The target is a SlyX family protein from Rhodocyclales, or possibly one domain of it. The binder, a 122-residue nanobody, sits against a helical stretch that mixes charged, polar and hydrophobic side chains. All structures and binding effects here come from computation, and none is an experimental finding.

Target sequence: MMDGSIEERFARIESKLALAEDTVDALNMTVFRQQKQIERLQTQLAEMHRQMATLKPDSRRDLRDEIPPHY

Starting nanobody: QVQLQESGGGLVQAGGSLRLSCAASGTISRFYFLGWYRQAPGKERELVAGISRSGSTIYADSVKGRFTISRDNAKNTVYLQMNSLKPEDTAVYYCAVSSSRLWVLHPEYFYWGQGTQVTVSS

The two are predicted to dock like this:
């Protein structure tokens, strides 16, 4: 009767190791996707900032039309 | 030190297919990540497809369903099958590998190939 043979213990350890390595792989992939989402959000914030600047009264005017005289 | 050599690039019409190959000078089963990146003129290099040591794959959203990454450990080669090609897929394609278990945190330690040009005409 087999009741905890060395071979069975090694098989259990190897199984747990494979699951742990799969988990590290999954975490690598999750971190990669989160990094890309952060980059997308940063790009969206930069675009929103530029769009807010174009809402100011002078952002689209021809400078010849609006430049005050200088001295 | 590892050397990577890409092949299989070229000119193809939209809707066509290409298969890229990347031969490595070492045993690829020892790498924790193998991937294909691409860079179009004026754009940053981006991941196209990757495969981990355990066989998990990732793909850029723009290529899902059209591209397939695979590897042949006996030949020390990683492949990118590209189907239904579009003009926006035009880029230099680079093979990349990492020997780091934490490859996502250390992109500076990737080994890179020299690149192969893929041009998709409309």
């Amino acid at each position: 009767m087999m009741d905890g043979s060395i071979e069975e213990r090694f098989a259990r350890i190897e199984s747990k190791l494979a699951l742990a390595e799969d988990t590290v792989d999954a975490l690598n992939m999750t971190v990669f996707r989160q990094q890309k989402q952060i980059e997308r959000l940063q790009t969206q914030l930069a675009e929103m900032h530029r769009q807010m600047a174009t809402l100011k009264p002078d952002s689209r005017r021809d400078l010849r039309d609006e430049i005050p005289p200088h001295y | 030190q590892v050397q990577l050599q890409e092949s299989g690039g070229g000119l193809v019409q939209a809707g066509g297919s290409l298969r890229l190959s990347c031969a490595a000078s070492g045993t690829i089963s020892r790498f924790y990540f193998l991937g294909w990146y691409r860079q179009a003129p004026g754009k940053e290099r981006e991941l196209v497809a990757g495969i981990s040591r355990s066989g998990s794959t990732i793909y850029a959203d723009s290529v899902k369903g059209r591209f397939t990454i695979s590897r042949d450990n006996a030949k020390n080669t990683v492949y990118l099958q590209m189907n239904s090609l579009k003009p926006e897929d035009t880029a230099v394609y680079y093979c990349a590998v990492s020997s780091s278990r934490l490859w996502v945190l250390h992109p500076e330690y990737f080994y890179w190939g020299q690149g192969t040009q893929v041009t998709v005409s409309s």

Numbering runs sequentially along each chain and follows no antibody scheme. At the start, the nanobody's CDR2 residues Ser52 and Ser54 hydrogen-bond to target Asp25. Ser56 and Ile58 rest on target Met29, and Ile58 and framework Leu47 on target Phe32. CDR3 covers target Asn28, Met29, Val31 and Phe32. Every mutation is in the nanobody, and each variant is built on, and compared with, the best design so far.

With Ile58 to Arg and Val104 to Thr, predicted affinity decreases sharply. Both original side chains lie against target Phe32, and Val104 also meets target Asn28 and Val31. The variant has no reliable pose. Adding charge and polarity over a largely hydrophobic patch is a plausible cause, though the two effects cannot be separated.

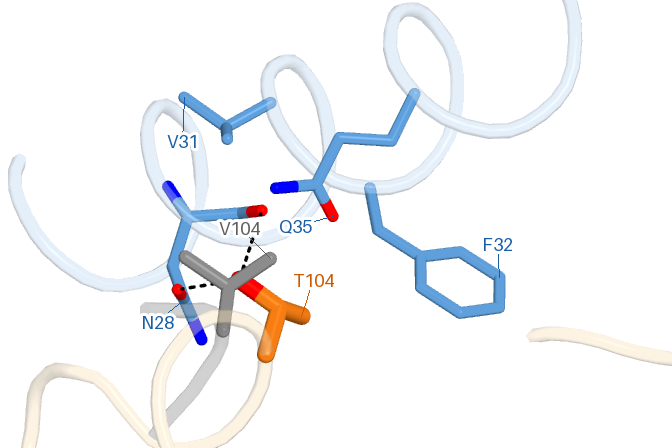
Val104 to Thr beside target Asn28, Val31, Phe32 and Gln35, with the old side chain gray, the new one orange and target residues blue. The close-ups each come from a single predicted structure, whose polar contacts are dashed; the discussion ignores those that don't recur across predictions.

Phe33 to Arg with Ser56 to Asp comes out far behind in the prediction. Phe33, in CDR1, has no consistent target contact, while Ser56 touches target Met29. No new contacts can be assigned with confidence, but an aspartate may be unwelcome in a loop that faces target Asp25.

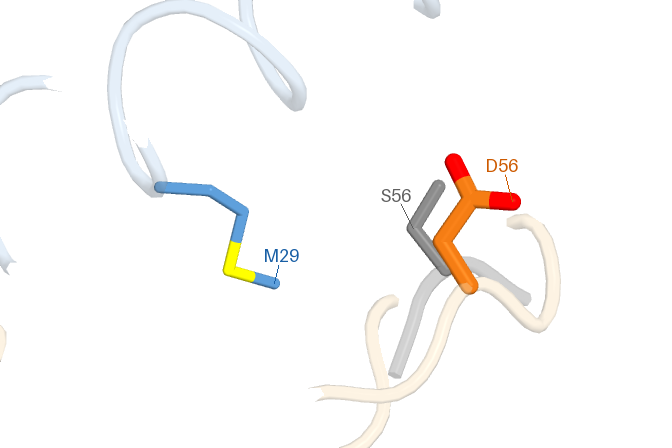
Ser56 to Asp near target Met29, with the variant overlaid on the earlier design's pose.

Combining Phe33 to Arg, Ser54 to Asp and Arg101 to Gln is predicted to be strongly deleterious. Ser54 hydrogen-bonds to target Asp25, so an acid there could turn attraction into repulsion. The bond from Arg101 to target Asn28 involves backbone and need not depend on arginine. The pose becomes uncertain, and no single mutation can be blamed.

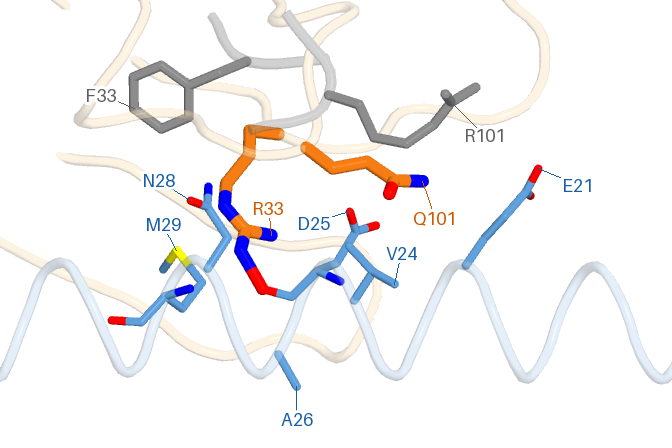
Arg101 to Gln and Phe33 to Arg, with target Glu21, Val24, Asp25, Asn28 and Met29.

The variant carrying Ser52 to Ala and Trp103 to Phe is inferior by the score. Alanine lacks the hydroxyl that binds target Asp25, and phenylalanine offers target Asn28 and Met29 a smaller ring. Either loss could explain why the binder is no longer placed with confidence.

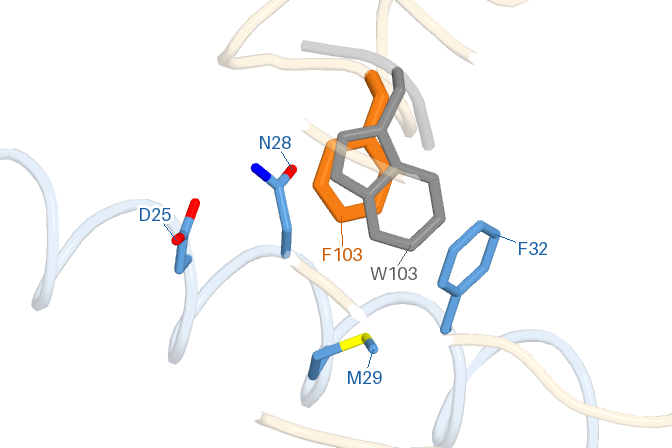
Trp103 to Phe among target Asp25, Asn28, Met29 and Phe32.

Phe33 to Val, on its own, is predicted to destabilize the complex. The variant has no dependable pose, although Phe33 holds no persistent contact in the starting design. The ring may support the neighboring loops in a way that valine cannot.

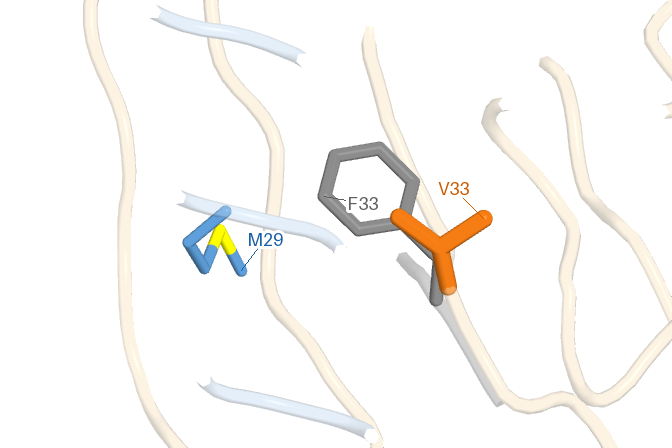
Phe33 to Val near target Met29.

Predicted affinity decreases with Ser52 to Ala, Leu102 to Phe and Trp103 to Phe. Leu102 only grazes target Asn28, and enlarging it does not rescue the other two mutations, which already fared poorly as a pair. The binding geometry is again unresolved.

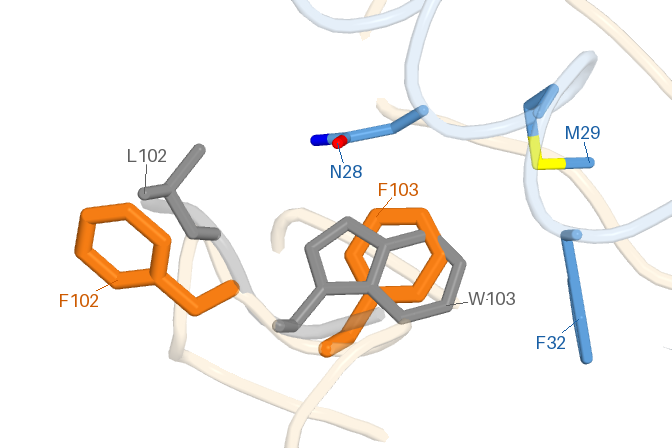
Trp103 to Phe and Leu102 to Phe beside target Asn28, Met29 and Phe32.

Leu102 to Ile with Val104 to Phe is markedly inferior by the score. Val104 fits against target Asn28, Val31 and Phe32 and shares a backbone hydrogen bond with Asn28. No convincing pose emerges, perhaps because a ring crowds that spot or because a branched residue at 102 alters the loop.

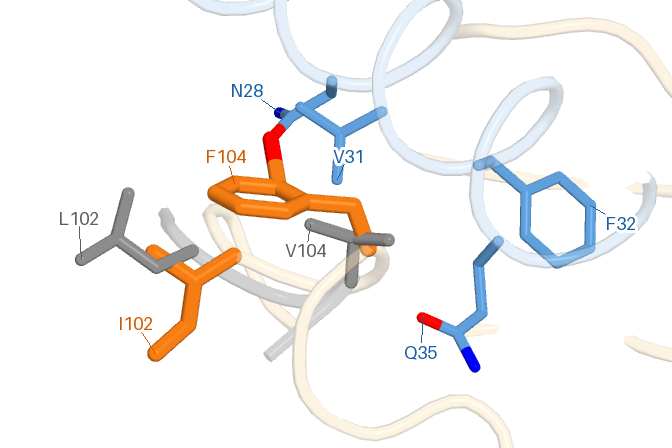
Val104 to Phe and Leu102 to Ile, with target Asn28, Val31, Phe32 and Gln35.

Val104 to Tyr alone comes out behind in the prediction. The valine's contacts with target Asn28, Val31 and Phe32 give way to an uncertain placement, which suggests that there is too little room for an aromatic side chain.

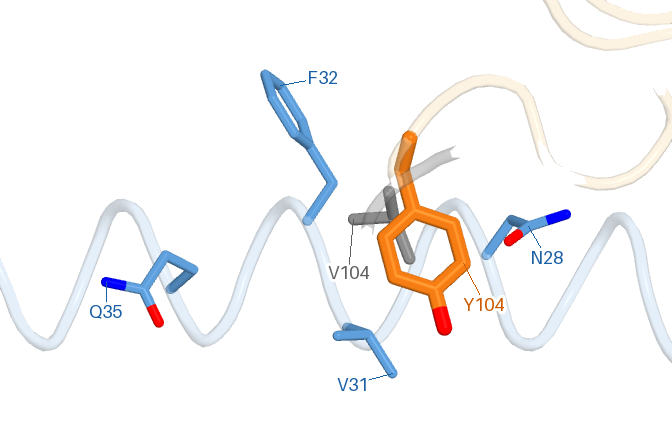
Val104 to Tyr facing target Asn28, Val31, Phe32 and Gln35.

Together, Trp103 to Phe and Val104 to Ile are predicted to be deleterious. Both are conservative, but they reshape adjacent residues that span target Asn28, Met29, Val31 and Phe32. The lack of a trustworthy pose hints that hydrophobic character alone is not enough here.

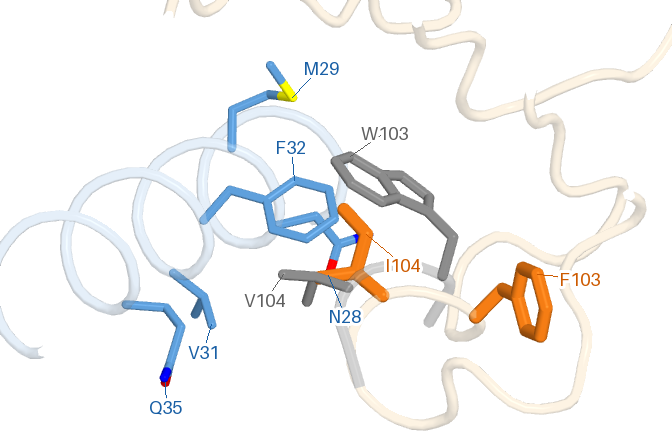
Val104 to Ile and Trp103 to Phe against target Asn28, Met29, Val31 and Phe32.

Leu34 to Thr is predicted to be about neutral. Neither side chain at this CDR1 position makes lasting contact with the target, consistent with the small effect. The mutation is not kept.

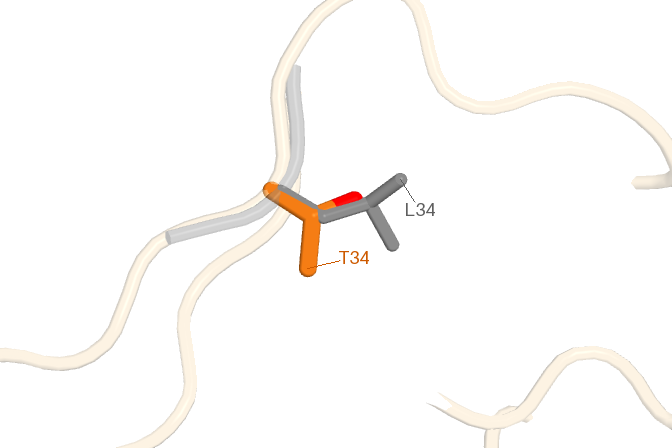
Leu34 to Thr, with no target residue close enough to be drawn.

For Val104 to Leu, predicted affinity decreases. Leucine is just one carbon larger and branches farther from the backbone, yet the model no longer settles on a pose. The surface formed by target Asn28, Val31 and Phe32 appears to suit the compact shape of valine.

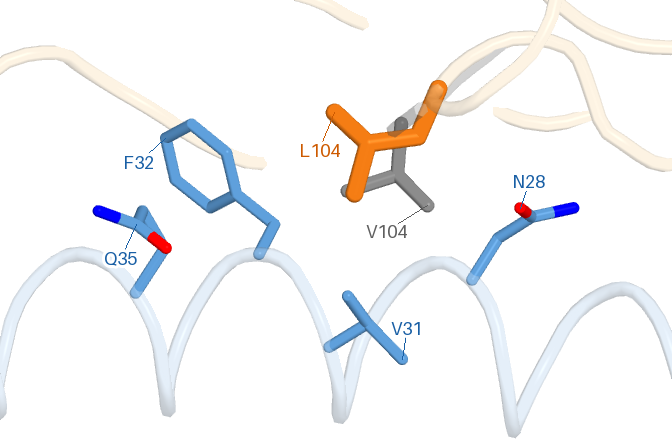
Val104 to Leu beside target Asn28, Val31, Phe32 and Gln35.

Phe33 to Leu with Arg53 to Pro is predicted to destabilize the complex severely. Arg53 only brushes target Asp25, but it lies between the two serines that bind that residue. Proline removes a backbone NH and could distort this turn, while the ring at 33 is also lost. With the pose in doubt, both explanations remain open.

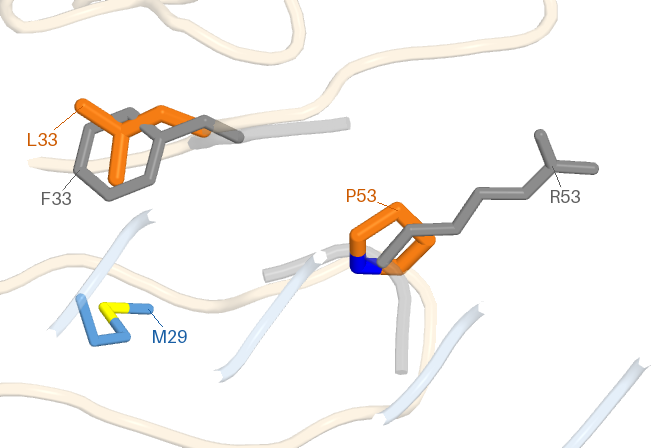
Arg53 to Pro and Phe33 to Leu near target Met29, overlaid on the earlier design's pose.

Phe33 to Ser with Arg101 to Lys falls far behind in the prediction and yields no reliable placement. Lysine keeps the positive charge and could in principle keep the backbone bond with target Asn28. Losing Phe33 is the likelier cause, given the result with valine there.

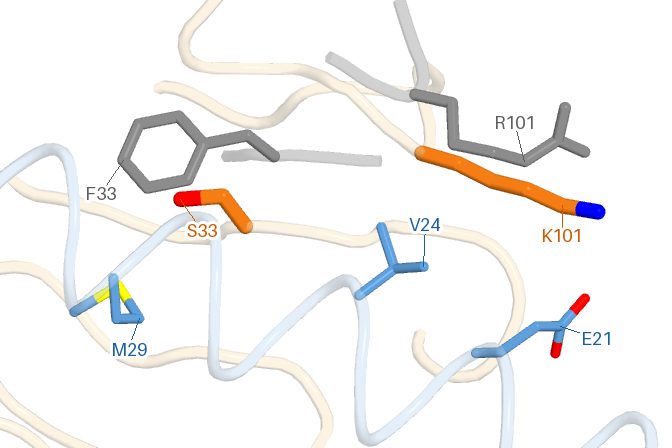
Arg101 to Lys and Phe33 to Ser, with target Glu21, Val24 and Met29.

Ser52 to Ala paired with Val104 to Phe is inferior by the score. It removes a hydroxyl that binds target Asp25 and adds bulk where valine meets target Val31 and Phe32. The resulting contacts are uncertain, and either change could be responsible.

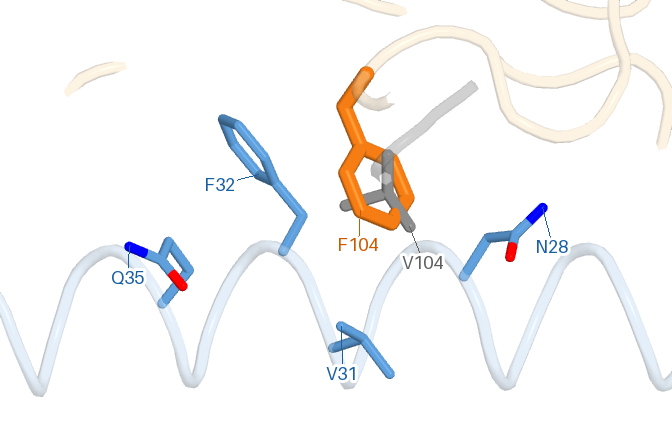
Val104 to Phe next to target Asn28, Val31, Phe32 and Gln35.

Ser52 to Arg and Ser54 to His bring a large decrease in predicted affinity. Arginine might seem a natural partner for target Asp25, but both serines already bind it at short range. Larger side chains probably fit this turn poorly, and no credible pose is found.

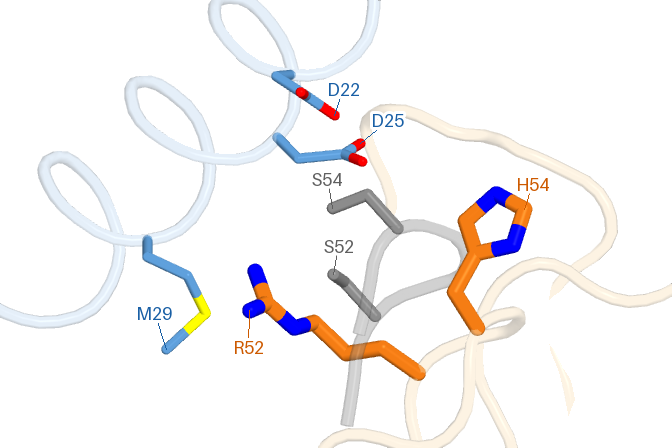
Ser52 to Arg and Ser54 to His, with target Asp22, Asp25 and Met29.

With Ser56 to Arg, predicted affinity increases. The serine touches only target Met29. Arginine keeps that contact, extends along target Asp25 and Ala26, and forms a salt bridge with target Asp22. Ser54 also gains a hydrogen bond to Asp22, and Arg101 now lies against target Glu21. A long, positive side chain apparently suits this position because it can cover the methionine and still reach the acids. This variant becomes the best design so far.

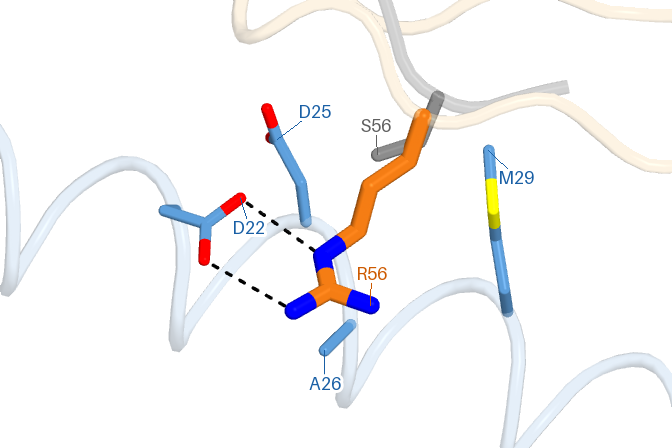
Ser56 to Arg alongside target Asp22, Asp25, Ala26 and Met29.

Adding Ser54 to Asn, Ser100 to His and Arg101 to Thr comes out ahead in the prediction. Asn54 keeps the hydrogen bond to target Asp22 and the backbone bond with target Asp25, and packs against Asp25 in place of the serine's other bond to it. Thr101 retains the backbone bond with target Asn28 but gives up arginine's salt bridge to target Glu21 and its contact with target Val24. Position 100 stays off the interface.

Meanwhile, Arg56 gains a salt bridge to target Asp25, though it and Ser52 lose packing there, as does Trp103 on target Phe32. The new bridge may outweigh these losses, but no one mutation can be credited. All three are carried forward.

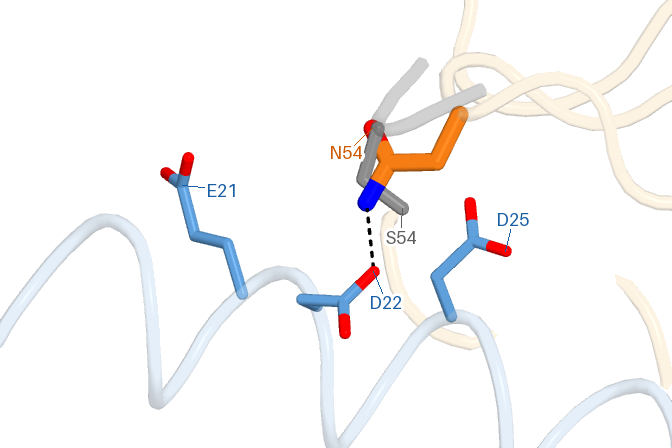
Ser54 to Asn near target Glu21, Asp22 and Asp25.

Phe31 to Ile with Leu34 to Met is predicted to stabilize the complex further. Neither CDR1 position holds a consistent target contact before or after. Elsewhere, Arg30 forms a salt bridge with target Glu21, Phe33 settles onto target Phe32, and Leu47 reaches target Lys36. The effect is probably indirect, perhaps a repositioning of CDR1. Both mutations are kept.

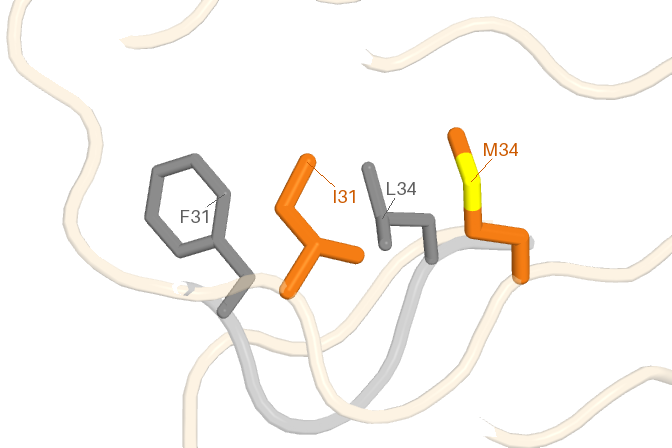
Phe31 to Ile and Leu34 to Met, with no target residue close enough to be drawn.

The best design overall carries Phe31 to Ile, Leu34 to Met, Ser54 to Asn, Ser56 to Arg, Ser100 to His and Arg101 to Thr. It is far superior to the start by the score, although its predicted interface is only moderately confident.

Final nanobody: QVQLQESGGGLVQAGGSLRLSCAASGTISRIYFMGWYRQAPGKERELVAGISRNGRTIYADSVKGRFTISRDNAKNTVYLQMNSLKPEDTAVYYCAVSSHTLWVLHPEYFYWGQGTQVTVSS

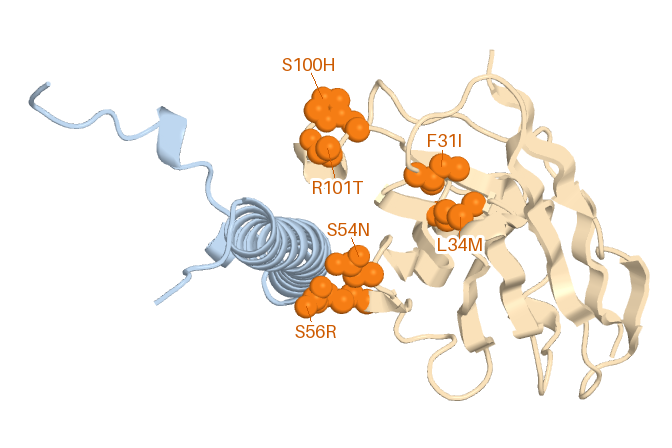
The whole final complex, with the target pale blue, the binder pale orange and side chains that differ from the start as orange spheres.

Against the target's acidic patch, the predictions favor positive and neutral polar groups placed at the right distance. Arg56 bridges to target Asp22 and Asp25, the small polar Ser52 and Asn54 bind at close range, and Arg30 pairs with target Glu21. Farther along the helix, framework Asp61 pairs with target Arg40.

Over target Met29, Val31 and Phe32, they favor a closely fitted hydrophobic surface made from Phe33, Leu47, Ile58, Trp103 and Val104. Binder positions 101, 103 and 104 share backbone hydrogen bonds with target Asn28, and 101 does not need a charge.

The predictions argue most directly against enlarging Val104 or replacing Phe33. On weaker evidence from combined mutations, they also disfavor acids at 54 or 56, proline at 53, charge at 58, and the loss of Ser52 or Trp103.